Editing a minibinder against the flagellar protein FliT

Target, FliT from Bacillaceae: MSKIKSLFLATKTLADHLSRELPKGLDERDEYIIAVEDYLQSRDRLLKEILREKPSFSETERKLGMEVLGMNKKIEEQMEKIQSAISADIRALKKKRKTGQRYENPYEAQPLMVCFSIAKNR

Starting binder: MKYNMSKKLKEALKRFEELAEDPNASAAEIEEMAFELIDLIFEDPGLSKDEKNEVLRAVFKIEAEAEAQ

Co-folded model of the target and the binder:
């Protein structure tokens, strides 16, 4: 499969994944975030290869590239929504700790911030 | 969901699915047909932009799976 088709597939898969609601369970949420990170890494690798190896595209390939750019805007919007939802959950958990309730979430800040850093560099 | 695609595109997709499942088909044959489908999908008057992207995703997923074997 040509790299532009692979990029379209990876981008659409990421966009569809992000369109789903963030899971409430800790394990399901971790799996959701890991998948986002994997899709972002795959896209970054494909983008670097395309830029290095194929300086020009056919008209058909340009059409695919335009669709990828359009999906990137939706991806950025969904990433911001996910970051906001996670930040709100962290704040709510800290409030419950101060009232004596205990919450155990080892993933409160770290994996998503790496994810957003990767997304912004694209 | 049922797409309102042309008969021409429906027939081309059916042939592509049959080619991708054919154990005698080469990776090059599958890749060439997938590439030809791109313009047919973009030019189809019955598909919305989102539907075109869904059909393209399905085509490229089938191609990737066939080439992995």
């Amino acid at each position: 499969m040509s790299k532009i088709k692979s990029l379209f597939l990876a981008t659409k898969t990421l966009a569809d994944h992000l369109s789903r609601e963030l899971p409430k369970g800790l394990d399901e949420r971790d799996e959701y975030i890991i998948a986002v990170e994997d899709y972002l890494q795959s896209r970054d690798r494909l983008l670097k290869e395309i830029l290095r190896e194929k300086p020009s595209f056919s008209e058909t390939e340009r059409k695919l590239g335009m669709e990828v750019l359009g999906m990137n805007k939706k991806i950025e919007e969904q990433m911001e929504k996910i970051q906001s939802a996670i930040s709100a959950d962290i704040r709510a958990l800290k409030k419950k700790r101060k009232t004596g309730q205990r919450y155990e979430n080892p993933y409160e800040a770290q994996p998503l911030m790496v994810c957003f850093s990767i997304a912004k560099n694209r | 969901m049922k797409y309102n695609m042309s008969k021409k595109l429906k027939e081309a997709l059916k042939r592509f699915e049959e080619l991708a499942e054919d154990p005698n088909a080469s990776a090059a044959e599958i890749e060439e047909m997938a590439f030809e489908l791109i313009d047919l999908i973009f030019e189809d008057p019955g598909l919305s932009k989102d539907e075109k992207n869904e059909v393209l995703r399905a085509v490229f997923k089938i191609e990737a799976e066939a080439e992995a074997q």

All structures here are computed, and each effect comes from comparing modelled interfaces rather than from measurement.

Trial 1. With L56F/F60L/K61Q, predicted affinity falls far below that of the starting design, our first incumbent. On binder helix 3, L56 and F60 both rest against target F8 and L64, F60 also meets target K5 and L9, and K61 grazes target L9. The variant cannot be placed reliably. Exchanging the large and small hydrophobic side chains may spoil their fit, though simultaneous edits leave the blame unassigned.

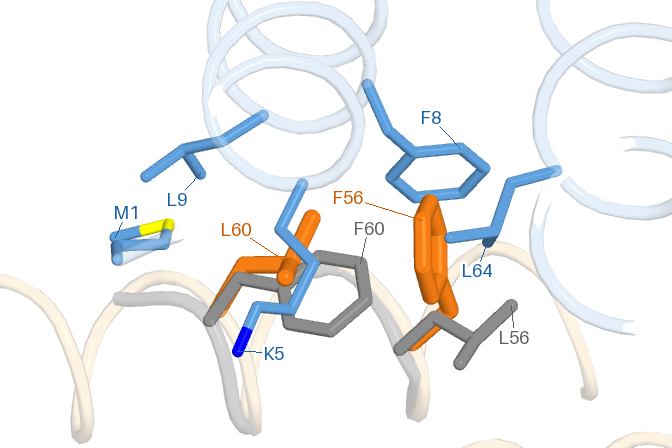
F60L and L56F, overlaid on the earlier pose near target K5, F8, L9 and L64, with old side chains gray, new ones orange and target residues blue. Here and below, any dashes link polar atoms that lie close in one sampled model; a bond that most other predictions lack is treated as absent in the text.

Trial 2. E31Y/A34Q/F35M, on helix 2, underperforms in silico. Binder E31 had paired with target K5 and hydrogen-bonded to the target's S2 backbone, while F35 lay against target T60 and E61. The binder now sits differently: all three new side chains contact target L9, and Y31 hydrogen-bonds to target S6. These contacts apparently do not make up for the old arrangement.

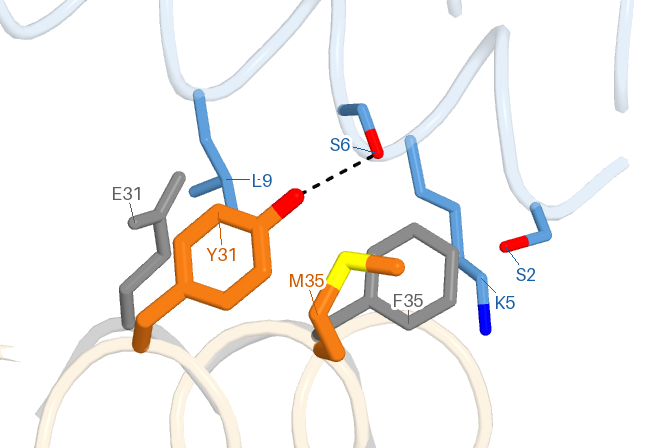
F35M and E31Y near target S2, K5, S6 and L9, with the old binder overlaid on the new pose.

Trial 3. The calculation strongly disfavors I38L/E63D/E67L. In the incumbent, I38 on helix 2 nestles against target T60 and L64. Near the end of helix 3, E63 forms a salt bridge with target K5, and binder E67 hydrogen-bonds to the backbone of target M1. A leucine side chain cannot make that bond, but without a dependable model of the variant, this is only a possible cause.

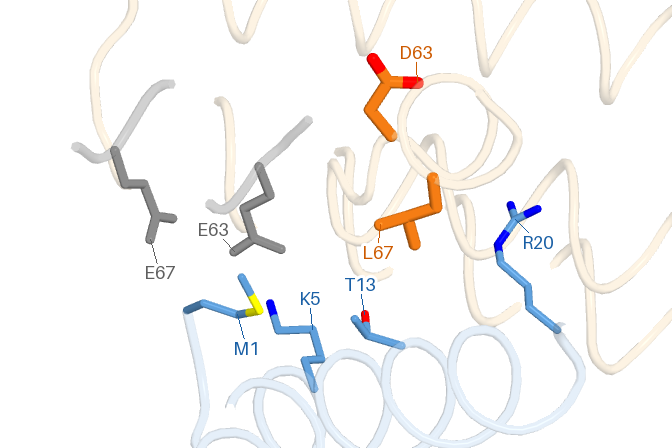
E63D and E67L, overlaid on the earlier pose, with target M1 and K5.

Trial 4. E54D/E63D is predicted to be very harmful. These helix 3 glutamates pair with target K12 and K5, respectively. Aspartate keeps the charge but is one carbon shorter, and no convincing binding arrangement emerges. Side-chain length may therefore matter at one or both sites.

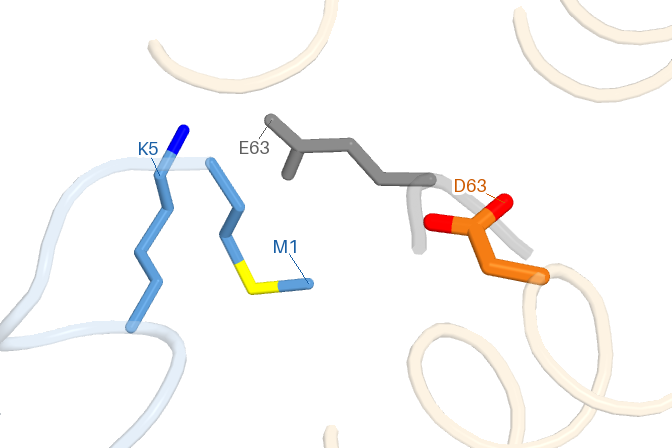
E63D, overlaid on the earlier pose beside target M1 and K5.

Trial 5. Predicted affinity falls steeply with F35L/A64M. On helix 2, L35 only brushes target T60, whereas phenylalanine covered both T60 and E61. On helix 3, M64 makes fuller contact with target M1 than alanine did. This modest exchange does not readily explain so large a drop.

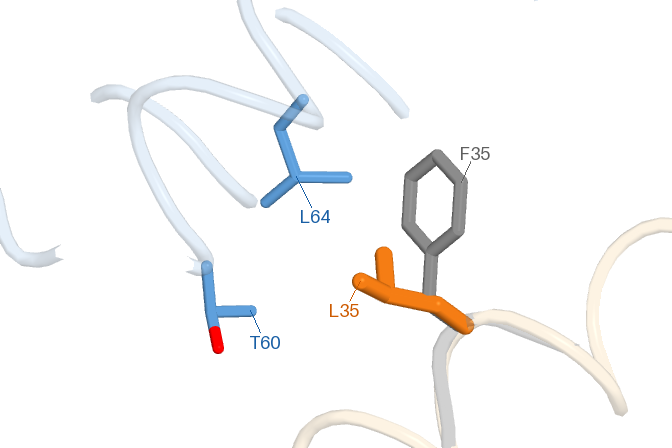
F35L near target T60 and L64, with the old binder overlaid on the new pose.

Trial 6. Predicted affinity rises with K49T/R57Y, and this variant becomes the incumbent. Helix 3 gives up two salt bridges, from K49 to target E67 and from R57 to target D16. T49 hardly reaches the target, but Y57 keeps contact with target K12 and adds target L9. An aromatic ring covering nonpolar surface may be worth more than exposed charge pairs, although neither edit is tested alone.

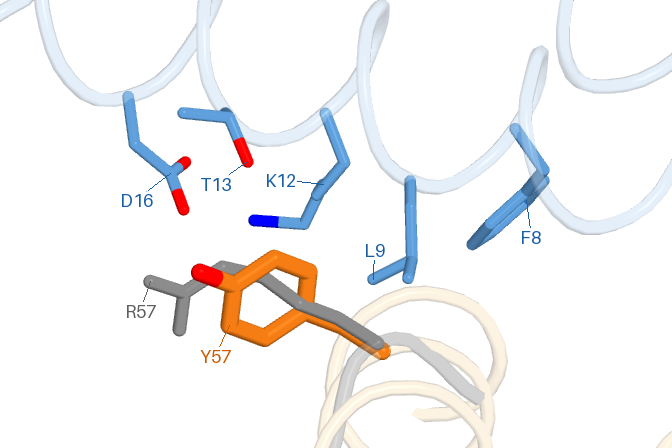
R57Y among target F8, L9, K12, T13 and D16.

Trial 7. N53W/E63M underperforms badly in silico. On helix 3, N53 had touched target F8 and hydrogen-bonded to target E67, while E63 paired with target K5. The variant's placement is too uncertain to interpret. Methionine cannot form a salt bridge and tryptophan needs much more room, but this trial cannot separate those effects.

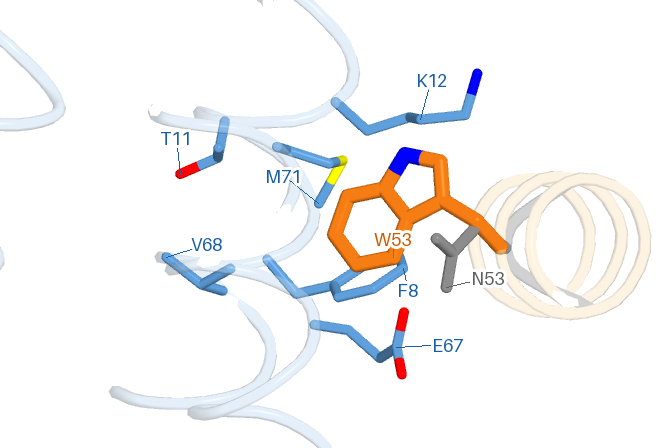
N53W, overlaid on the earlier pose near target F8, K12, E67 and M71.

Trial 8. D39Y/L56I/E63D is disfavored by the calculation. On helix 2, Y39 loses aspartate's hydrogen bond to target T60 and salt bridge to target K63. I56 still meets target F8 and L64, and D63 still pairs with target K5 but leaves target M1. Binder F35 also slips off target T60 and E61. These losses seem to outweigh new polar contacts from binder E31 and Y57.

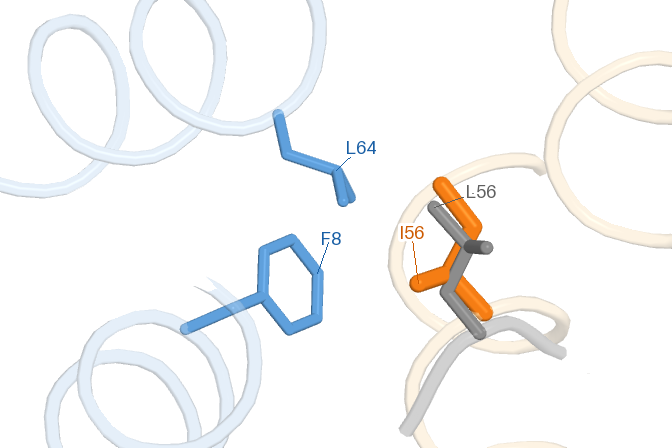
L56I beside target F8 and L64.

Trial 9. The predicted effect of D39H/E63W/E67R is strongly negative. The edits remove three binder acids that engaged target K63, K5 and the M1 backbone, respectively. No trustworthy complex results, plausibly because a lysine-rich surface is poorly matched by fewer acids and an added arginine.

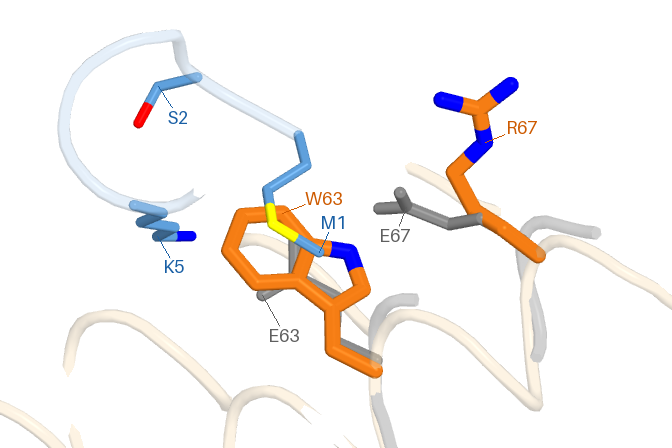
E67R and E63W, overlaid on the earlier pose near target M1, S2 and K5.

Trial 10. E31K/L56V makes predicted affinity fall sharply. Binder E31 had a backbone hydrogen bond with target K5, whereas K31 finds no lasting partner. The smaller V56 keeps target F8 but loses target L64, and binder E63 and E67 lose interactions with target M1. Both charge repulsion and thinner hydrophobic packing could contribute.

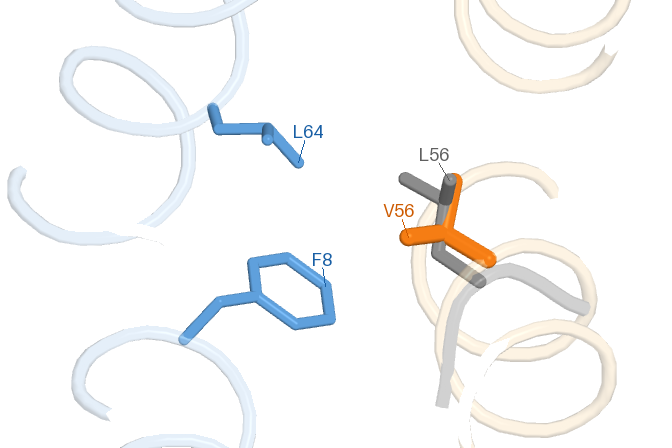
L56V with target F8 and L64.

Trial 11. E31Y/D39H/F60Q is heavily disfavored by the calculation. Helix 2 loses two acids, including a partner of target K63, and polar glutamine replaces the ring that lay against target K5, F8 and L64. That largely nonpolar patch probably suits glutamine poorly, though there is no reliable structure to confirm it.

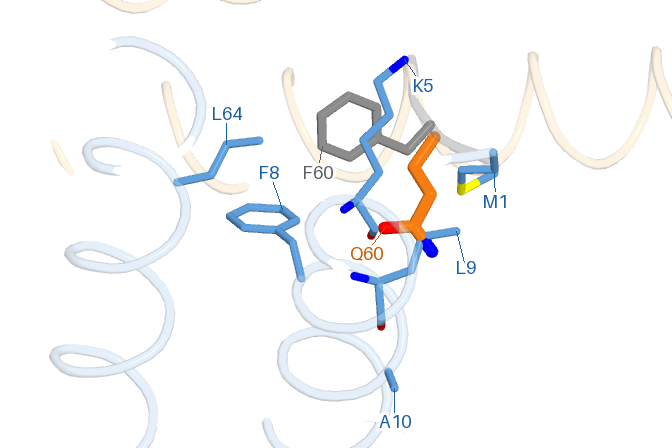
F60Q, overlaid on the earlier pose among target K5, F8, L9 and L64.

Trial 12. In silico, T49R/E54F underperforms by a wide margin. R49 restores a salt bridge to target E67, but F54 gives up the one to target K12 and scarcely touches that lysine. Binder F35 and D39 also lose some packing. The acid at position 54 may thus be useful despite lying near the like-charged target D16.

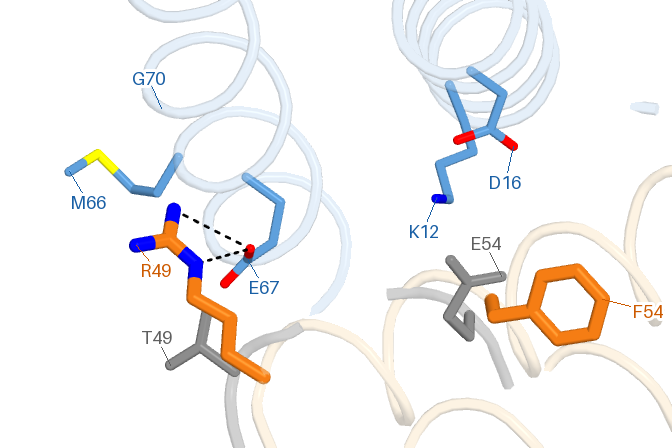
T49R and E54F with target K12, D16 and E67.

Trial 13. A34Q/T49V has a large negative predicted effect. Q34 gains a hydrogen bond to target K5, and V49, like threonine, only skims target E67. Meanwhile, binder E31 loses its backbone hydrogen bond with target K5, and N53 loses its packing against target E67. These small shifts leave the size of the penalty unexplained.

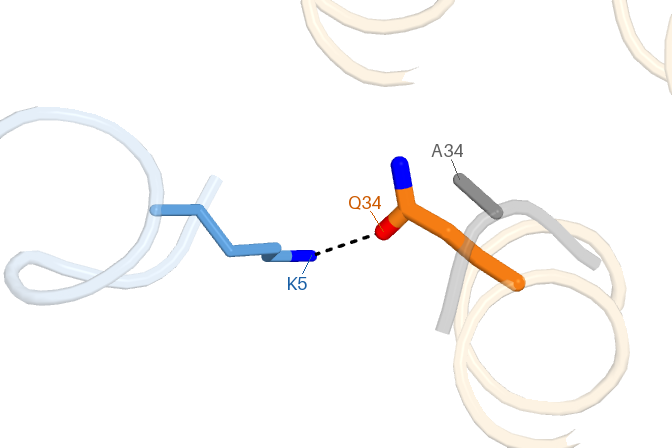
A34Q beside target K5.

Trial 14. F35D/F42L/N53W outperforms the incumbent in silico, and all three edits are carried forward. W53 retains asparagine's contacts with target F8 and E67, including the hydrogen bond, and extends across target K12, G70, M71 and K74. On helix 2, D35 trades aromatic packing for a salt bridge to target K5, while L42 keeps target K63 and E67 but loses L64. The broad tryptophan contact is a plausible contributor, though the credit belongs to the set. Evidently tryptophan can fit here, which casts suspicion on E63M in trial 7.

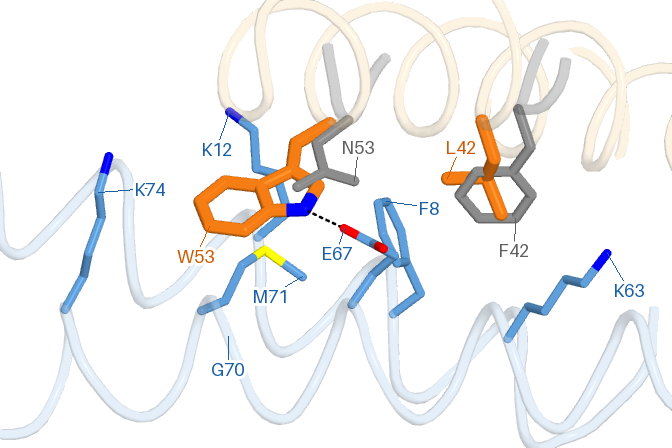
N53W and F42L with target F8, K12, K63, E67, G70, M71 and K74.

Trial 15. E43K/E54I/E63N is predicted to be severely harmful. E43, on helix 2, had paired with target K63, while E54 and E63 paired with target K12 and K5. The variant has no well-defined position on the target, perhaps because it neutralizes two of these charges and reverses the third.

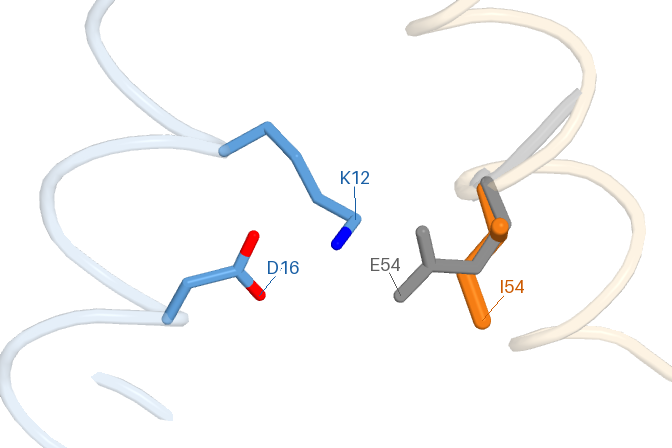
E54I, overlaid on the earlier pose near target K12 and D16.

Trial 16. Predicted affinity is essentially unchanged by E43Q/W53R/F60M, so the incumbent stays. M60 reaches the same target residues as phenylalanine. R53 lies along target F8, K12 and M71 and forms a salt bridge with target E67, and binder L56 regains target L64. These interactions may offset the salt bridges lost from binder position 43 to target K63 and from binder D50 to target K74.

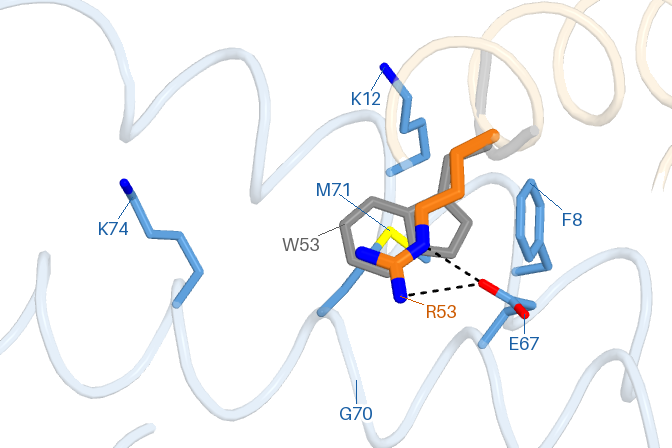
W53R among target F8, K12, E67, G70, M71 and K74.

The best design overall comes from trial 14. It carries F35D/F42L/K49T/N53W/R57Y, outperforms the start in silico and has a confidently modelled interface.

Final binder: MKYNMSKKLKEALKRFEELAEDPNASAAEIEEMADELIDLILEDPGLSTDEKWEVLYAVFKIEAEAEAQ

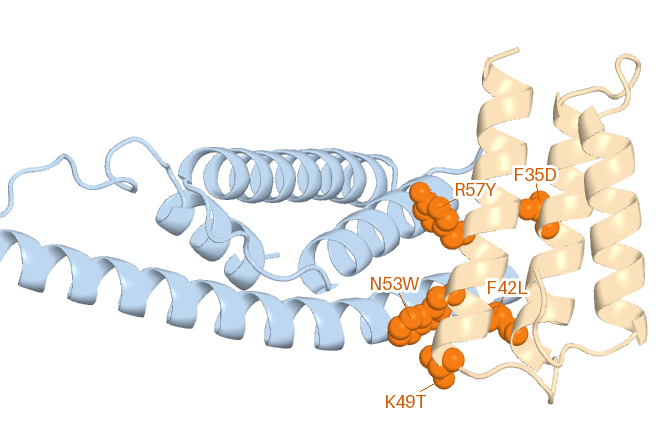
The whole final complex, with the target pale blue, the binder pale orange and side chains that differ from the start as orange spheres.

Against FliT, the predictions favor a hydrophobic center bordered by acids. On binder helix 3, W53, L56, Y57 and F60 cover the surface around target F8, L9 and K12, while I38 and L42 on helix 2 cover target T60, K63, L64 and E67. Large side chains suit binder positions 53, 57 and 60, and arginine at 53 with methionine at 60 is tolerated in the one combination tried. Around this center, the favored design pairs binder D35 and E63 with target K5, D39 and E43 with target K63, E54 with target K12, and D50 with target K74, while binder E67 holds the backbone of target M1.

The predictions argue against stripping several of these acids, reshaping binder L56 or putting a polar residue at position 60. Every variant that alters binder E54 or E63 fares worse, even with aspartate. Because edits always come in groups, these preferences are inferred from combinations.